Mutating a nanobody against a putative quinol monooxygenase

The target was a putative quinol monooxygenase from Amycolatopsis sp.: MALTIVAKIKAKPEGVDQLVTALKAVAIPSREEAGCESYQLYLNPDDPTDLVMVETWADNDAIATHNKSPHFQALVADMTPLLAGPLDIQILKPAKDA

The starting nanobody, numbered sequentially like the target, was: QVQLVESGGGSVQAGGSLRLSCAASGSILIIQSMGWFRQAPGKEREGVAALDTSDGRTYYADSVKGRFTVSLDNAKNTVYLQMNSLKPEDTALYYCAASIYKGILSRGVKSMAYWGQGTQVTVSA

Here is the predicted structure of the unmutated complex.
Amino acid sequence: MALTIVAKIKAKPEGVDQLVTALKAVAIPSREEAGCESYQLYLNPDDPTDLVMVETWADNDAIATHNKSPHFQALVADMTPLLAGPLDIQILKPAKDA
Amino acid sequence: QVQLVESGGGSVQAGGSLRLSCAASGSILIIQSMGWFRQAPGKEREGVAALDTSDGRTYYADSVKGRFTVSLDNAKNTVYLQMNSLKPEDTALYYCAASIYKGILSRGVKSMAYWGQGTQVTVSA
């Protein structure tokens, strides 16, 4: 069952460029993972500190594999000092017949 | 990375109380839920109590509801499990868990959790 992750990330104003760079960098190896169906960073044109990663994964095991990956662990280390607050991450499933 | 260190386990007679602590360190700003699981010999690991760190909402297994209380001290990055009215069936290895997702007691989220090493709780009749 495919799952969607919406990760809302709030950057410190001075950390936006660095955080965007890190998020773009993690997306490349993440898309190469066998269970990754999509991995896309979105920007908010009205607020550059609002960042959203939208991801689609084959199942929970694919997400668990991603969370243990070196590229994800590197992202966590790189982004933590750049965050303005806690992450807001949802795991979602498609609504039936949508 | 997130590291979790449990403490507070021990032996107690039925009806007694224990308080478990789990100190979190490392990349703690990414954590959205924390909780306690337990595993008795020959049984599957089961969820006991948890909270979502963003709003403080708590969740309990039916077998512990009314007897156990989970709480968080943000200043110390420590989650607690207060266990009252302990019963022999509460005997287990208790594990602290943390996740970057809400709802750590659910099957999908716990499969992606960070885990502590566990602390033993033994309740004698």
């Amino acid at each position: 069952m495919a799952l969607t992750i919406v990760a809302k990330i709030k950057a410190k104003p001075e950390g936006v460029d660095q955080l965007v760079t890190a998020l773009k960098a993690v997306a490349i190896p993440s898309r190469e993972e066998a269970g990754c169906e999509s991995y896309q960073l979105y920007l908010n044109p009205d607020d550059p500190t609002d960042l959203v990663m939208v991801e689609t994964w084959a199942d929970n095991d694919a997400i668990a594999t991603h969370n243990k990956s070196p590229h994800f662990q590197a992202l966590v280390a790189d982004m933590t000092p750049l965050l303005a607050g806690p992450l807001d991450i949802q795991i979602l499933k498609p609504a039936k017949d949508a | 990375q997130v590291q979790l260190v449990e403490s507070g386990g021990g032996s107690v007679q039925a009806g007694g109380s224990l308080r478990l602590s789990c100190a979190a360190s490392g990349s703690i700003l990414i954590i959205q839920s924390m909780g306690w699981f337990r595993q008795a010999p020959g049984k599957e690991r089961e969820g006991v109590a948890a909270l979502d760190t963003s709003d403080g909402r708590t969740y309990y297994a039916d077998s512990v509801k009314g007897r156990f209380t989970v709480s968080l001290d943000n200043a110390k990055n420590t989650v607690y499990l207060q266990m009252n009215s302990l019963k022999p069936e509460d005997t287990a290895l208790y594990y602290c868990a943390a996740s970057i997702y809400k709802g750590i007691l659910s099957r999908g989220v716990k499969s992606m959790a960070y885990w502590g090493q566990g602390t033993q709780v033994t309740v004698s009749a």

All structures and binding changes described here were computed by a model, and none was measured.

The first mutant carried S27R in CDR1, where serine only grazed target helix residues V76 and T80. Adding S27R was predicted to weaken binding. The model could not place this mutant reliably, so no contacts explained the loss, and the starting design remained the parent sequence.

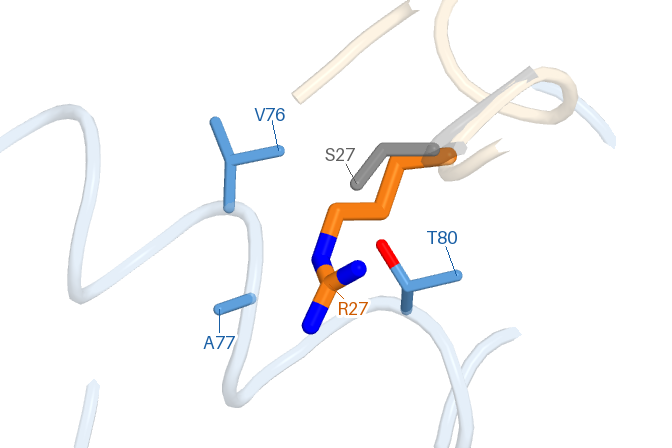
S27R is shown near target V76, A77 and T80, with the old side chain gray, the new one orange and target residues blue. These views use one predicted model apiece and draw its polar contacts as dashes; the text goes by what most predictions agree on, which may be fewer bonds.

Next came S33E/K110W/M112V/A113L, spanning CDR1 and CDR3. Of the old residues, only M112 steadily touched the target, at I63 and A64. Put simply, the modelled binder stuck more tightly, and it became the parent sequence. In a shifted pose, W110 lay against target N60, I63 and I91, and L113 met target N67, while E33 and V112 made no steady contact. The broad tryptophan ring plausibly helped by covering two isoleucines, although no mutation was tested alone.

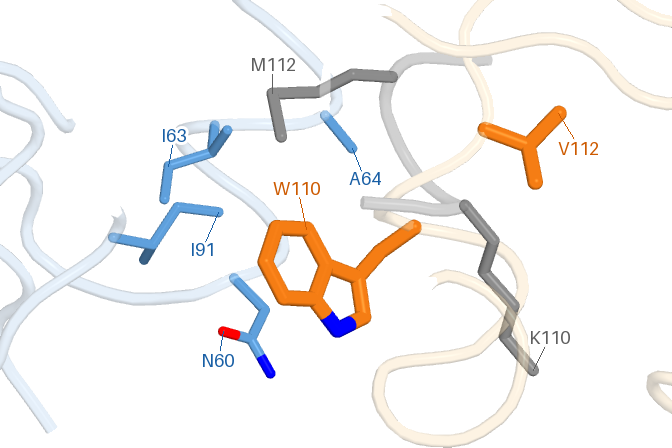
K110W and M112V appear beside target N60, I63, A64 and I91, with the old binder laid onto the new pose.

Y101R replaced a CDR3 tyrosine that touched target I5, I63, I89 and I91 and hydrogen-bonded to target N67. Here the mutation sharply lowered predicted binding, leaving no dependable pose. A flexible, charged arginine probably could not replace an aromatic ring among four isoleucines.

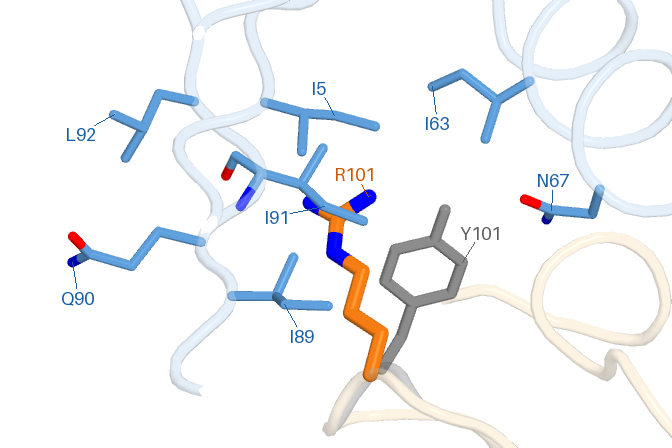
Y101R is laid onto the earlier pose, among target I5, I63, N67, I89 and I91.

I100V shortened the neighboring CDR3 residue, which rested on target F72 and I89. The change was expected to make binding weaker. Valine kept target I89 but lost F72, suggesting that it buried less hydrophobic surface.

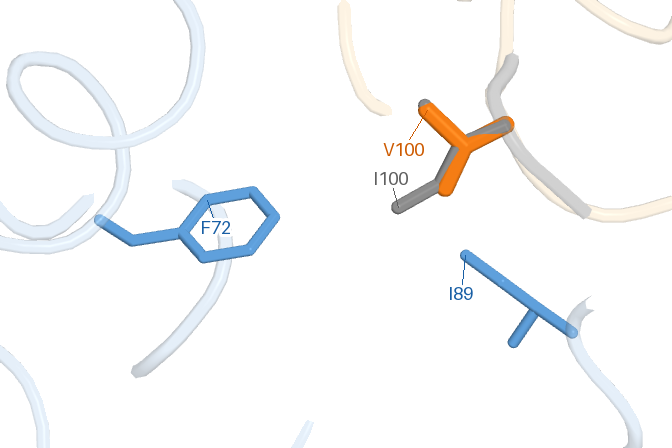
I100V is shown with target F72 and I89.

I30Y/R107K/W110S altered CDR1's contact with target V76 and L87, R107's with target I91, and W110's with target N60, I63 and I91. In short, this binder was predicted to stick far less tightly. No reliable pose emerged. Crowding by tyrosine and loss of the tryptophan ring were both possible causes.

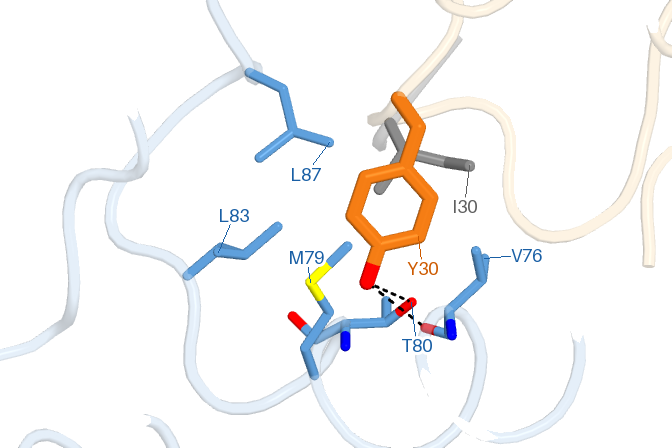
I30Y is shown among target V76, M79, T80, L83 and L87.

L29I moved the branch point of a CDR1 side chain that leaned on target T80. Here the mutation raised predicted binding and joined the parent sequence. Isoleucine settled against target loop residues L83 and G85, and binder S27 gained a hydrogen bond to target T80, although binder I100 lost target F72. Since leucine and isoleucine are the same size, shape probably made the difference.

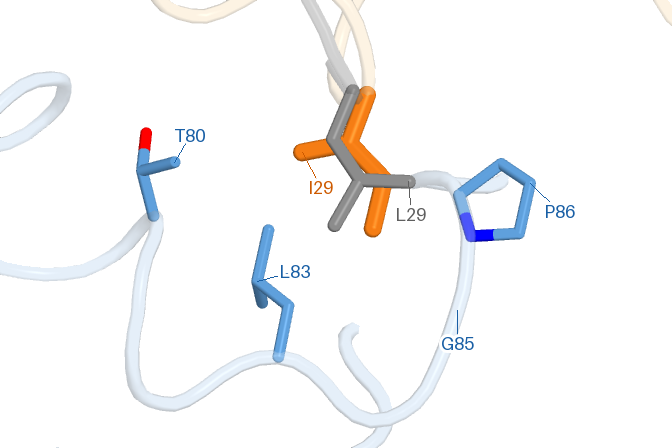
L29I appears beside target T80, L83, G85 and P86.

I29F/Q32R/W110K/L113G changed that isoleucine, the tryptophan on target I63 and I91, the leucine on target N67, and CDR1's Q32, which hydrogen-bonded to the backbone of target L87. Adding these mutations was predicted to make binding much weaker. R32 and K110 formed salt bridges with target D88 and D61, respectively, but F29 kept only target L83, and G113 had no steady partner. The charge pairs apparently could not repay the lost packing.

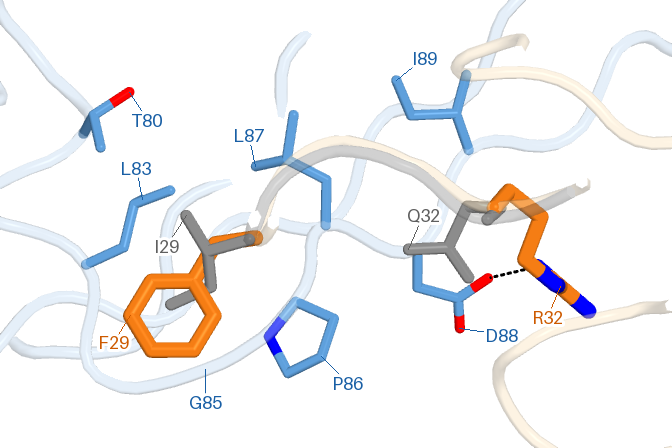
I29F and Q32R are shown near target L83, G85, L87 and D88.

S27D/I29V/Q32V/L113W replaced the residues hydrogen-bonding to target T80 and L87, along with those resting on target L83, G85 and N67. Put simply, the modelled binder held on far less tightly. Its placement was uncertain, so the loss could not be traced to any contact.

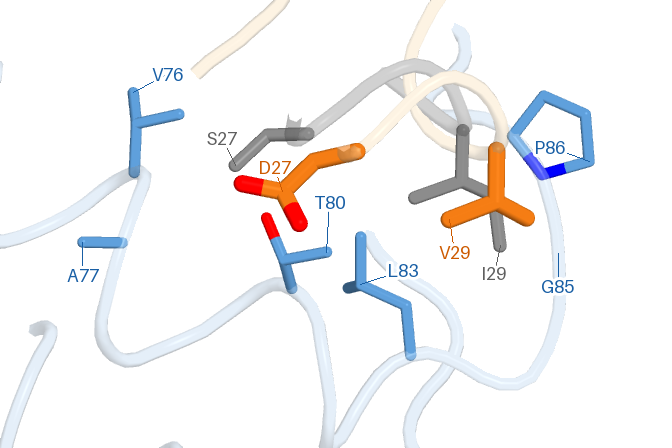
I29V and S27D appear with target V76, T80, L83 and G85.

S27K/I30Y/Y101F changed the serine on target T80, the isoleucine on target V76 and L87, and the tyrosine bonded to target N67. Here predicted binding fell steeply, with no trustworthy pose. Phenylalanine lacks tyrosine's hydrogen-bonding hydroxyl, but either CDR1 mutation could also have been responsible.

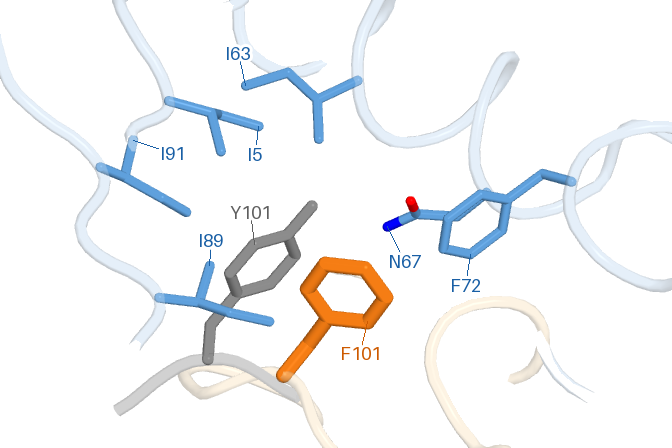
Y101F is shown among target I5, I63, N67, I89 and I91.

Q32K/R107K/W110K/L113F altered Q32's bond to the backbone of target L87 and CDR3's contacts with target N60, I63, N67 and I91. The combination was expected to make binding much weaker. The model found no convincing arrangement, though losing the tryptophan was again a plausible contributor.

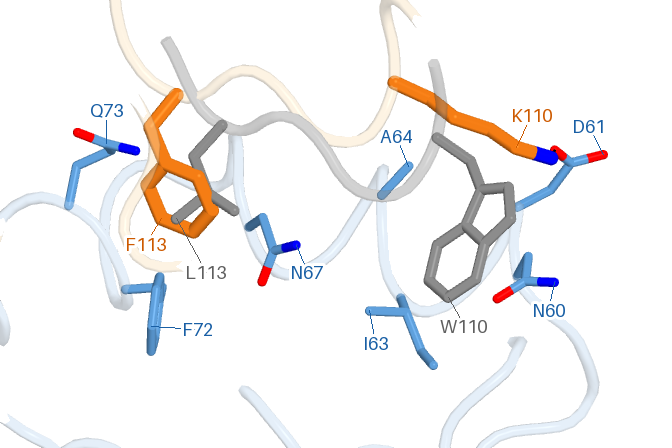
W110K and L113F appear near target N60, D61, I63 and N67.

I29L/I100L/R107N/L113Y changed residues touching the target's L83 and G85, I89, I91 and N67, in that order. In plain terms, this binder was predicted to stick much less tightly. Without a reliable pose, the cause stayed unclear, although I29L undid an earlier gain.

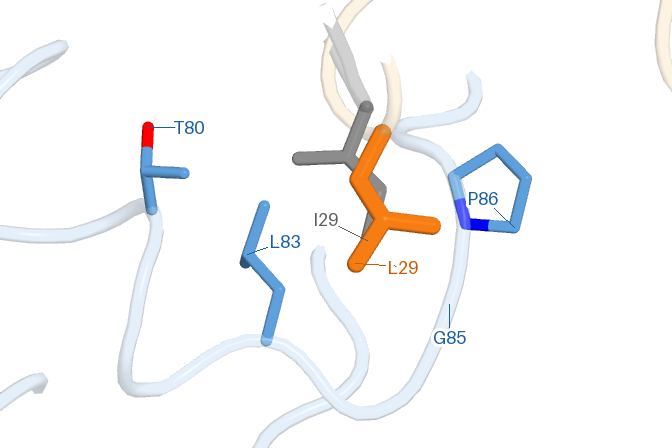
I29L is shown beside target T80, L83, G85 and P86.

S27Y/I29L/R107W/Y114D replaced the partners of target T80, L83, G85 and I91, plus a CDR3 tyrosine hydrogen-bonded to target Q73. Here the mutations lowered computed binding. Y27 touched target A77 and T80, and W107 touched target L3 and I91, but L29 only skimmed the target loop. The hydrogen bonds to target T80 and Q73 disappeared, perhaps outweighing the added aromatic contacts.

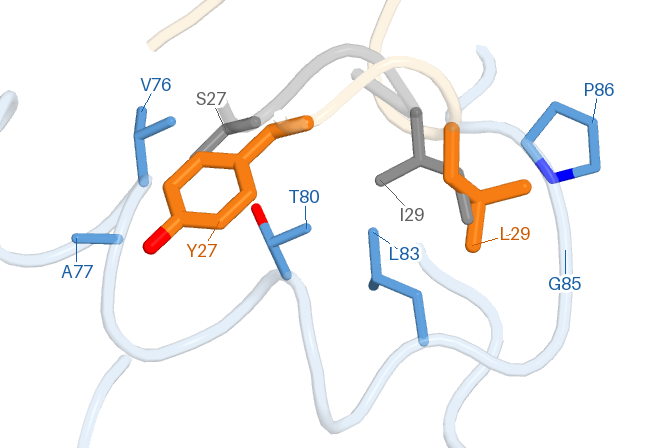
I29L and S27Y appear with target A77, T80, L83 and G85.

I29L/I100L/W110K changed the isoleucines on the target loop and target I89, and the tryptophan on target N60, I63 and I91. Adding them was predicted to weaken binding greatly. Yet L29 gained a backbone hydrogen bond with target L87, L100 reached target F72, and K110 paired with target D61. Losing the tryptophan's packing and binder Y114's hold on target Q73 may have mattered more.

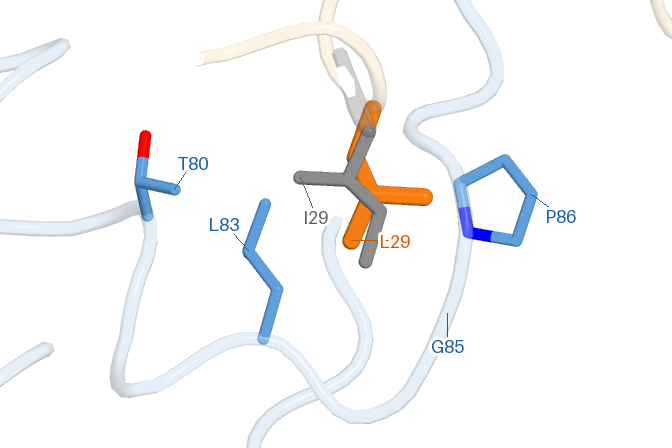
I29L is drawn near target T80, L83, G85 and P86.

Q32R/R107K/L113I exchanged residues contacting target L87, I91 and N67, respectively. Put simply, the modelled binder stuck more tightly, and it became the parent sequence. K107 and I113 kept the same partners, while R32 lost the backbone hydrogen bond and merely brushed target L87 and D88. These contacts did not explain the gain.

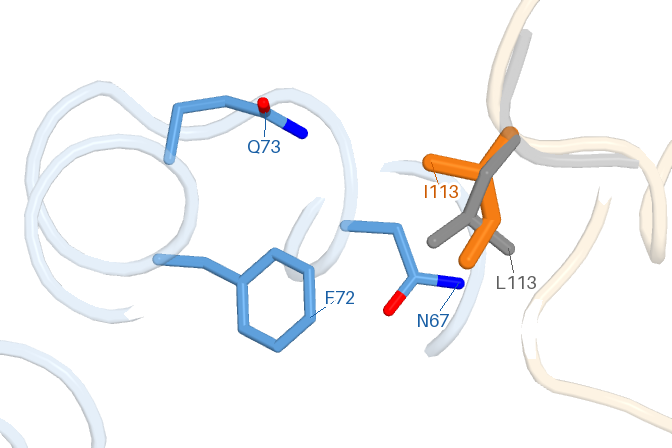
L113I is shown with target N67, F72 and Q73.

I29L/Y101V/W110N/I113S altered the contact with target T80, L83 and G85, and shrank three CDR3 residues covering the region around target I63, N67 and I91. Here predicted binding dropped sharply, and no pose was dependable. Removing both aromatic rings likely left the target's isoleucines poorly covered.

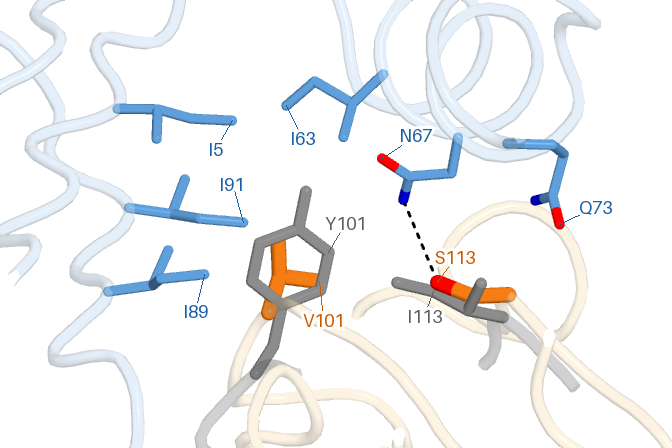
Y101V and I113S appear among target I5, I63, N67, I89 and I91.

I113H put a polar ring where isoleucine had rested on target N67. Adding it was expected to make binding weaker. Histidine hydrogen-bonded to target N67 and reached F72, but binder Y101 lost its packing against target I5 and N67. The new bond may have come at the tyrosine's expense.

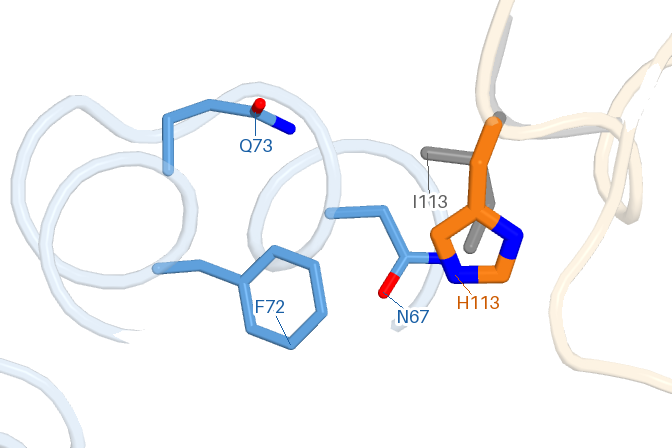
I113H is shown beside target N67, F72 and Q73.

S27L/I29L/I100F replaced the CDR1 partners of target T80, L83 and G85 and a CDR3 partner of target I89. In short, this binder was predicted to stick far less tightly. L27 touched target T80 without a hydrogen bond, L29 only grazed the target loop, and F100 reached target F72. Binder Y101 lost target I5 and I63, and binder Y114 its hydrogen bond to target Q73, suggesting that the mutations unsettled CDR3.

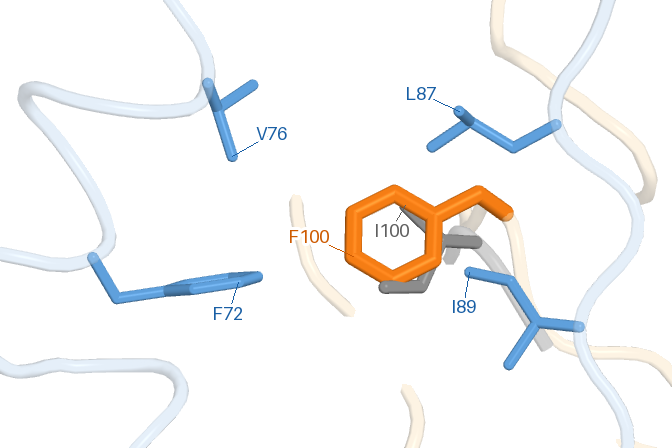
I100F appears with target F72, V76, L87 and I89.

The best design was the parent sequence established by Q32R/R107K/L113I. Predicted to bind far better than the start, with a confidently modelled interface, it carried L29I/Q32R/S33E/R107K/K110W/M112V/A113I overall: QVQLVESGGGSVQAGGSLRLSCAASGSIIIIREMGWFRQAPGKEREGVAALDTSDGRTYYADSVKGRFTVSLDNAKNTVYLQMNSLKPEDTALYYCAASIYKGILSKGVWSVIYWGQGTQVTVSA

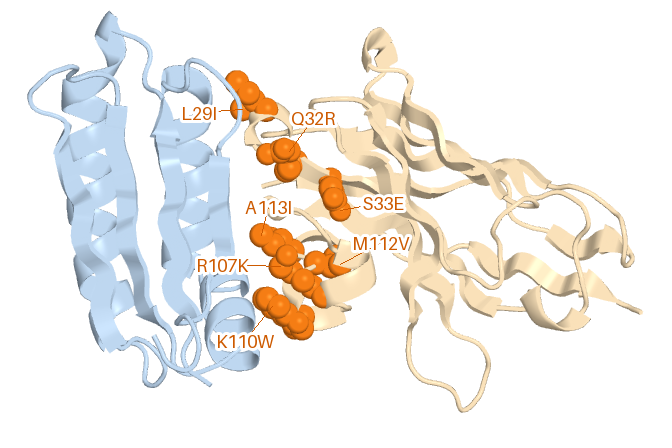
The final complex shows the target in pale blue and the binder in pale orange, with side chains changed from the start as orange spheres.

The predictions favored aromatic CDR3 residues over the target's isoleucines: Y101 against target I5, I63, I89 and I91 with a hydrogen bond to N67, and W110 against target N60, I63 and I91. Every mutant that replaced either fared far worse, although only Y101 was changed alone. Around them, the model preferred isoleucine at binder positions 29, 100 and 113, facing the target's L83 loop, I89 and N67. The best design also kept hydrophobic I30 on target V76 and L87, a long side chain at 107 on target I91, and hydrogen bonds from S27 and Y114 to target T80 and Q73. The predictions argued against arginine at binder position 27 or 101, shortening I100, and trading established hydrophobic packing for new salt bridges or hydrogen bonds.